Nanobody variants against glycine cleavage system H protein from Gloeobacter violaceus

The target was the glycine cleavage system H protein of Gloeobacter violaceus: MALEYPEELKYLDSHEYLRVEGDTVVVGVTSYAVDQLGDIVFVSLPEEGDRINRGDSFGSIESVKAVEELYAPLSGTVLSVNTVAVEDPALIGSDPYGDGWLIKVRLADPADELGETMTAEEYRERVEG

The starting nanobody, numbered sequentially rather than by an antibody scheme, was: EVQLVESGGGLVQAGGSLRLSCAASGFGNNYLVMDWYRQAPGKQRVVVASIFKKGDTQYSNSVKGRFTISRDNAKNTVYLQMNSLKPEDTAVYYCAAVLVLFAGEEKTYWGQGTQVTVSS

Here is the predicted structure of the unmutated complex.
């Protein structure tokens, strides 16, 4: 079956997605990342109130195969962290675009604080092309 | 019941100052962030300042250095000190709070707004 890449999301080469909801951005990992990682067993995320700076890792994700850094091309303040996914990392694999989200970030100037991203079509070509 | 009540708006000359207040009630420590938004005539409501539960603050570029958000925990009140006001700051200013509800759902609550008018 083909992996899903919802059209409304923005995507990164490092295999994170962004869901832009006004001045809040939801960050998670793509279905491609989940497929490549396999069984997810641990995730390390920032805390509410932590500052995220564009270009820096905000955490890590661990599977039985690998440990990968998590990135977002944005600067802002962590609004919330998915503690359910921290306590049950398998949720990230089973529902990456829904209940498996990782962090929500509040941007001060949404138009100015998002970096470069890909559309679903660009991302699909990058990882499947 | 959650209530946010803004006050302190009014008419001021350019270069002047105003202090807005937002009296909050009906919630305890289950909030994530409290904000000031503004909406100019014919424009979308946009965030200008945020104060997070742990005390960190964040400002839009249009108000950095001129506006200061603060919170008085004893009074459960959030303030916006607005200095060096410009005509383009004219807007209805809204207080907002994002709360974590039962089962982890997040919900934004809004006040009714207070008008700020900056004359040239």
């Amino acid at each position: 079956m083909a992996l899903e890449y919802p059209e409304e999301l923005k995507y990164l080469d490092s295999h994170e997605y962004l869901r832009v909801e006004g001045d809040t951005v939801v960050v998670g990992v793509t279905s491609y990342a989940v497929d490549q990682l396999g069984d997810i067993v641990f995730v390390s995320l920032p805390e509410e109130g932590d500052r995220i700076n564009r270009g820096d890792s905000f955490g890590s994700i661990e599977s039985v195969k690998a440990v990968e850094e998590l990135y977002a091309p944005l600067s802002g303040t962590v609004l919330s962290v998915n503690t359910v996914a921290v306590e049950d990392p398998a949720l990230i694999g089973s529902d990456p675009y829904g209940d498996g989200w990782l962090i929500k970030v509040r941007l001060a100037d949404p138009a100015d604080e998002l970096g470069e991203t890909m559309t679903a079509e660009e991302y699909r070509e990058r990882v499947e092309g | 019941e959650v209530q946010l009540v803004e006050s302190g708006g009014g008419l001021v000359q350019a270069g002047g100052s105003l202090r807005l207040s937002c009296a909050a009630s009906g919630f305890g420590n289950n909030y994530l962030v409290m904000d000031w938004y503004r909406q100019a005539p014919g424009k979308q409501r946009v965030v200008v300042a945020s104060i997070f539960k742990k005390g960190d603050t964040q400002y839009s570029n249009s108000v950095k250095g001129r506006f200061t958000i603060s919170r008085d925990n004893a009074k459960n009140t959030v303030y916006l000190q607005m200095n060096s006001l410009k005509p383009e700051d004219t807007a209805v200013y809204y207080c907002a709070a994002v709360l974590v509800l039962f089962a982890g759902e997040e919900k934004t609550y809004w006040g009714q707004g207070t008008q700020v008018t900056v004359s040239s």

All structures and effects on binding described here were predicted by a model, and none was measured experimentally.

The first variant, A103V in CDR3, came out ahead of the starting design in the prediction. Binder A103 had made no lasting contact, whereas valine packed against V84 in a target helix. Binder K54 also gained packing against target E48, and the backbone of binder G104 formed a hydrogen bond to target K104. The added nonpolar surface probably helped to seat the loop. This variant became the reference, the design on which further mutations were made and judged.

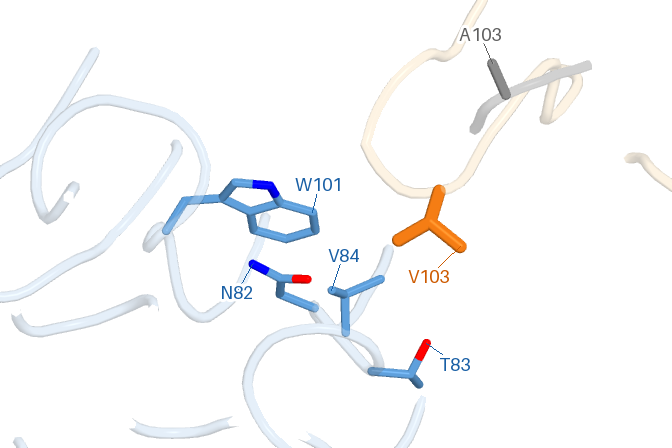
A103V near target N82, T83, V84 and W101, with the old binder laid onto the new pose, the old side chain in gray, the new one in orange and target residues in blue. In every panel, a dashed line is a polar contact in that particular model; some don't hold up in repeat predictions, and the text doesn't count them.

F52S, in CDR2, was predicted to be very harmful. The phenylalanine had rested against T77, L79 and R106 on the target's strands, and with serine the model could not place the binder reliably. A small polar side chain presumably could not replace the broad packing surface of the ring.

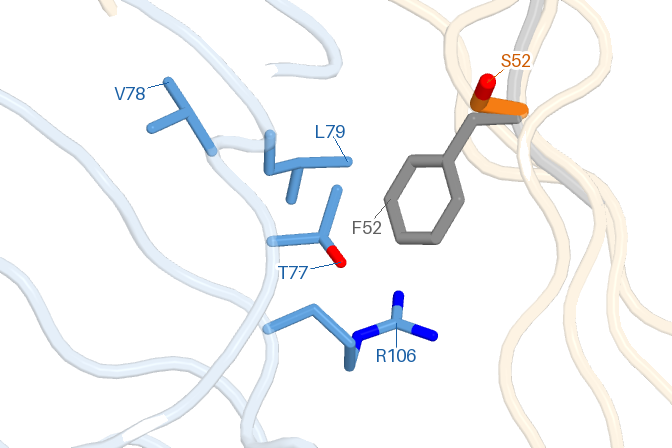
F52S laid onto the reference pose, with target T77, V78, L79 and R106.

With E106W in CDR3, the nanobody was much less likely to bind, by the model. Binder E106 had hydrogen bonded to target S80 and had both packed against and formed a salt bridge with target K104. Tryptophan removed the negative charge and added considerable bulk, either of which might explain why no dependable complex was predicted.

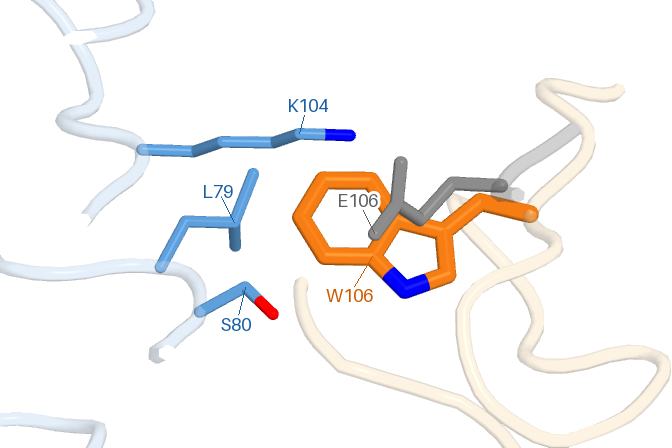
E106W beside target L79, S80 and K104.

The CDR2 mutation Q58M was expected to reduce affinity. Glutamine had hydrogen bonded to target T77 and the backbone of target R106 while touching A108. Methionine lay against target R106, L107 and A108 but made neither hydrogen bond, suggesting that wider packing was a poor exchange for polar contacts here.

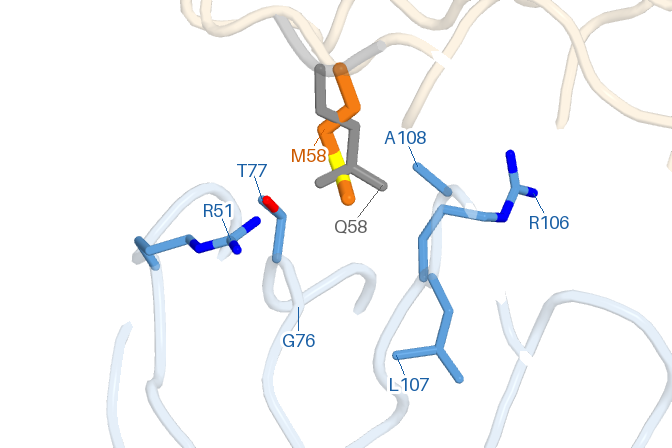
Q58M among target R51, G76, T77, R106, L107 and A108.

K54N, also in CDR2, came out behind the reference in the prediction. The lysine had reached an acidic target loop, forming a salt bridge with E47, packing against E48 and hydrogen bonding to the E48 backbone. The shorter, neutral asparagine only grazed target G49, and binder F52 lost its packing against target L79. Both length and positive charge may have mattered.

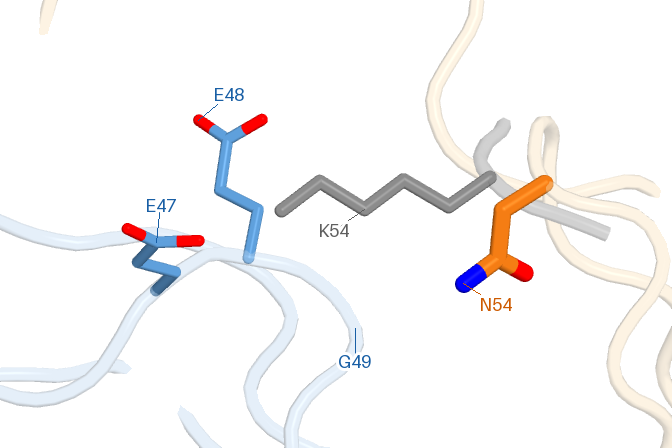
K54N beside target E47, E48 and G49.

The E106Q variant was expected to be a far weaker binder. Glutamine retained the approximate size of glutamate and the ability to hydrogen bond, yet the model found no trustworthy arrangement of the two proteins. Because an amide cannot form a salt bridge, this pointed to the charge pairing with target K104 as the main contribution of binder E106.

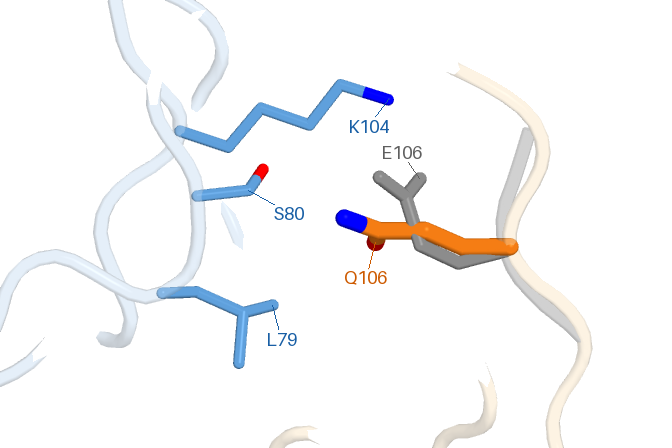
E106Q laid onto the reference pose, with target L79, S80 and K104.

S50N in CDR2 was predicted to be harmful. The serine had hydrogen bonded to target R106, whereas asparagine made only marginal contact with it. Although both side chains are polar, the larger amide apparently could not reproduce the geometry of the hydroxyl.

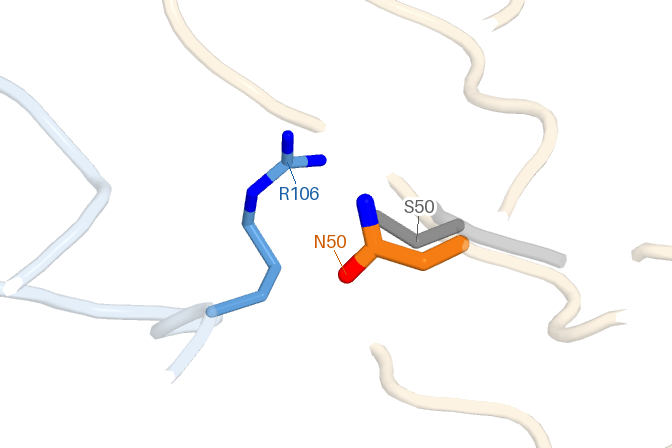
S50N beside target R106.

By the model, F52Y left the nanobody much less likely to bind. Tyrosine preserved the ring that had packed against target T77, L79 and R106, but the binder's placement became uncertain. The added hydroxyl may have lacked room or a hydrogen bonding partner. Together with F52S, this suggested a site closely matched to phenylalanine.

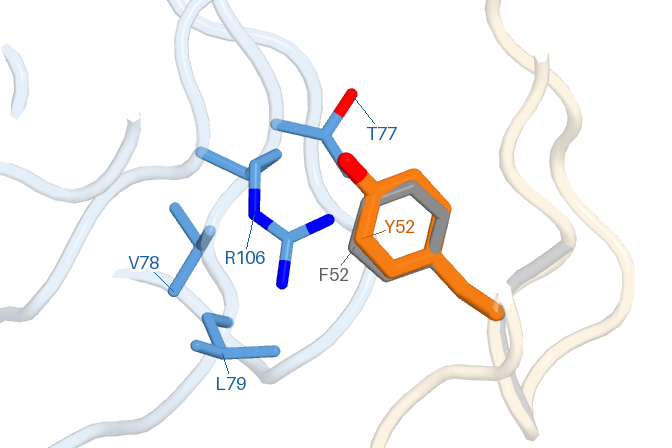
F52Y laid onto the reference pose, with target T77, V78, L79 and R106.

In CDR1, L32Y was expected to reduce affinity. Leucine had packed against target L79 alone, while tyrosine also reached E48 and S80. Meanwhile, packing was lost between binder F52 and target L79 and between binder K54 and target E48. The ring may have fitted less well among its neighbors despite touching more of the target.

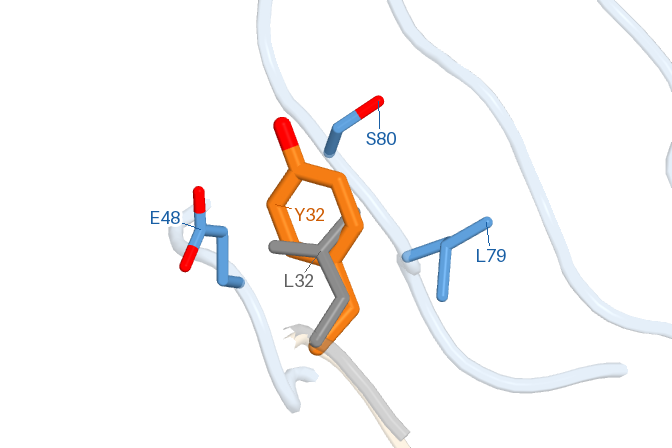
L32Y with target E48, L79 and S80.

In CDR3, V100R was expected to enhance affinity. Valine had made no persistent contact, whereas the long, positively charged arginine formed a salt bridge with E48 in the acidic target loop. Binder F52 and K54 lost the same packing as in L32Y, so those losses alone did not decide the outcome, and here the new charge pair appeared to outweigh them. The variant, carrying A103V and V100R, became the reference.

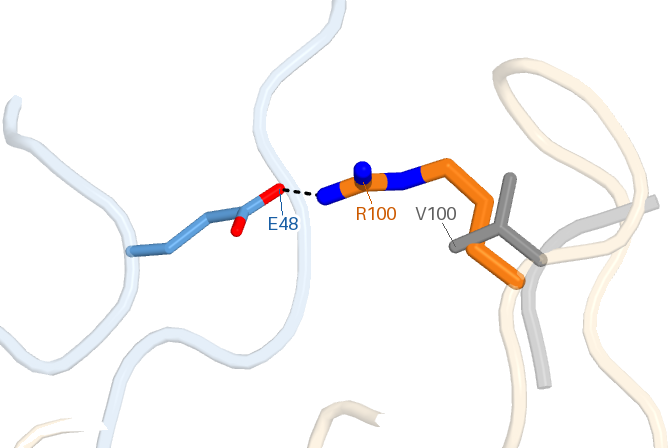
V100R beside target E48.

L32W came out far behind this reference in the prediction. Where leucine had sat against target L79, tryptophan left the model without a reliable binding arrangement. The larger ring fared worse than tyrosine had, consistent with limited room at binder position 32.

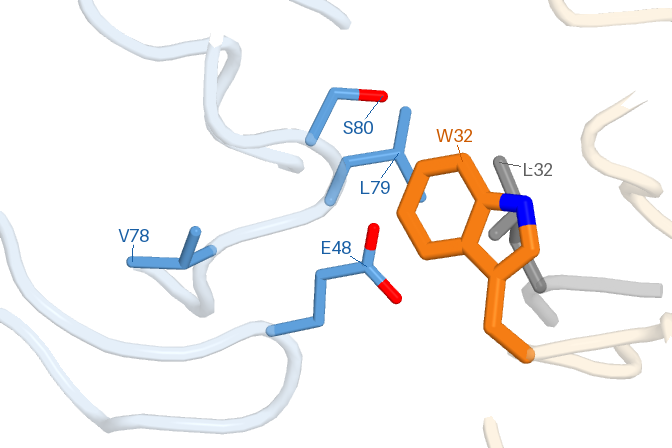
L32W with target E48, V78, L79 and S80.

The CDR2 mutation D56T was predicted to be very helpful. Aspartate had only brushed target G49, whereas threonine hydrogen bonded to the G49 backbone and packed against target T77. Binder F52 regained its packing against target L79. Binder K54 gave up its hydrogen bond to the target E48 backbone, but gained packing against G49 and a salt bridge with D50. Threonine offers both a hydrogen bond donor and a methyl group, and removing a negative charge near the acidic loop probably helped as well. D56T joined A103V and V100R in the reference.

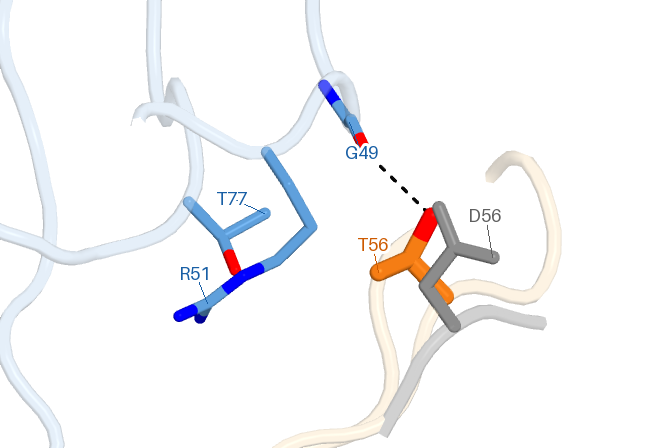
D56T with target G49, R51 and T77.

E106A was expected to reduce affinity sharply. Alanine kept none of the glutamate's interactions with target S80 and K104. In the framework, binder Y37 also lost a hydrogen bond to target R106, and binder N61 no longer packed against target D109. Small, bulky and similarly sized replacements had thus all fared poorly, with loss of the negative charge the likely common cause.

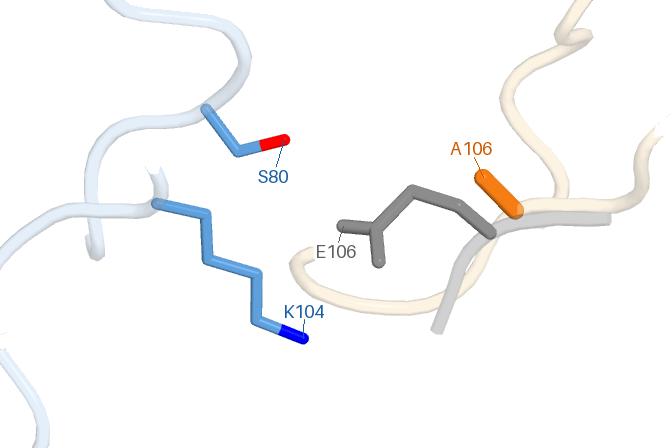
E106A beside target S80 and K104.

The Q58E variant was much less likely to bind, by the model. In the current reference, binder Q58 hydrogen bonded to target R51 and T77 and to the backbones of T77 and R106, and it packed against A108. Glutamate formed a salt bridge with R51 and still engaged T77, but lost the backbone bonds and the A108 contact. The framework contacts lost with E106A disappeared here too. Unlike an amide, a carboxylate cannot donate a hydrogen bond, which may explain why the salt bridge did not compensate.

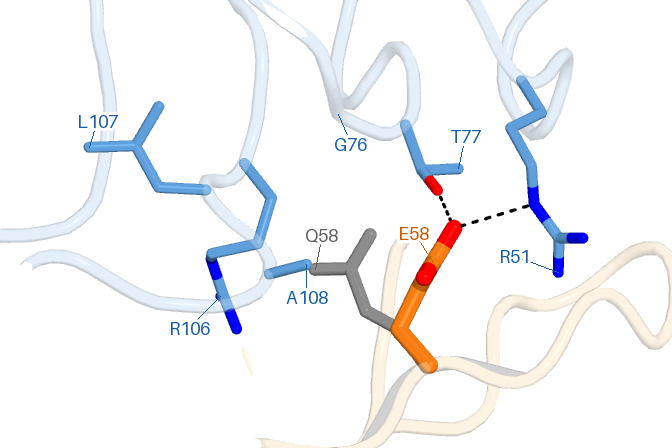
Q58E among target R51, G76, T77, R106, L107 and A108.

Q58R came out far behind in the prediction. Arginine formed a salt bridge with target D23, hydrogen bonded to the L107 backbone and packed against R106 and A108, but it brought a positive charge close to that of target R106. The glutamine's hydrogen bonds were lost, as were those from binder Y37 to target R106 and from the binder N61 backbone to target D109. The methionine, glutamate and arginine results together suggested that this site suited a neutral amide able both to donate and to accept hydrogen bonds.

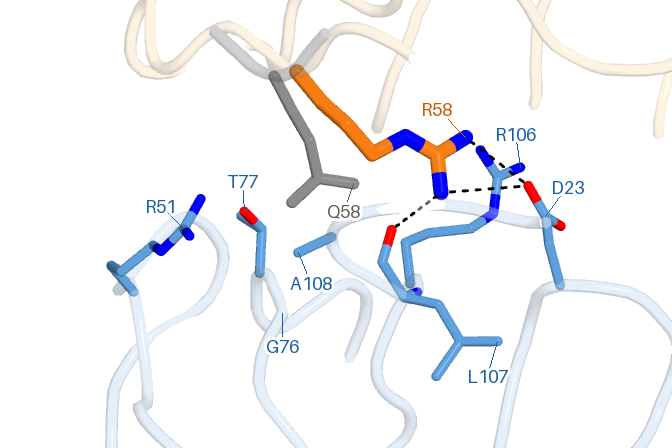
Q58R among target D23, R51, T77, R106, L107 and A108.

With V33I in CDR1, the nanobody was expected to be a weaker binder. Isoleucine kept the valine's packing against target L79 and also touched target R106, while binder Y37 lost its hydrogen bond to that arginine. The extra carbon may have disturbed the polar contacts around R106.

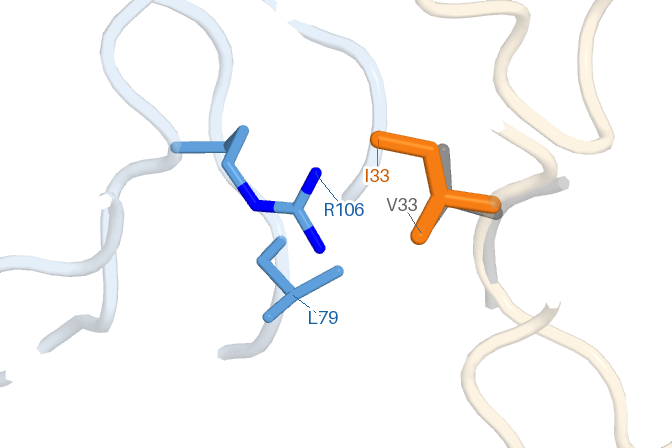
V33I beside target L79 and R106.

The best design of the series carried D56T, V100R and A103V. It came out far ahead of the starting design in the prediction, and its interface was modelled with confidence. Its sequence was: EVQLVESGGGLVQAGGSLRLSCAASGFGNNYLVMDWYRQAPGKQRVVVASIFKKGTTQYSNSVKGRFTISRDNAKNTVYLQMNSLKPEDTAVYYCAAVLRLFVGEEKTYWGQGTQVTVSS

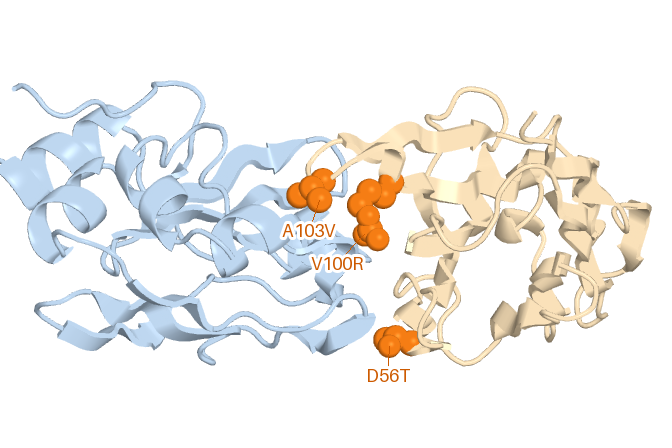
The whole final complex, with the target in pale blue, the binder in pale orange and side chains that differ from the start as orange spheres.

Overall, the predictions favored closely fitted nonpolar packing on the target's strands, surrounded by specific polar contacts. Binder F52, Q58 and E106 tolerated none of the replacements tried. The preferred side chains were a phenyl ring at position 52 against target T77, L79 and R106, a neutral amide at 58 bonding to target side chains and backbone, and a negative charge at 106 facing target K104 and S80. Modest aliphatic residues, binder L32 and V33, suited target L79, and serine was preferred to asparagine at binder position 50. Binder D35, Y37 and N61 supplied further polar contacts among target R106, D23 and D109, although they were not varied.

Along the acidic target loop and adjoining strand, from E47 to D50, the predictions favored long, positive side chains at binder positions 54 and 100 and, especially, threonine over aspartate at 56. Valine at binder position 103 added useful packing against target V84. The changes to avoid were extra bulk at binder positions 32 and 33, a smaller or hydroxylated side chain at 52, loss of charge at 54 or 106, and either charge at 58. New contacts were generally not favored when they came at the cost of the hydrogen bonds around target T77 and R106.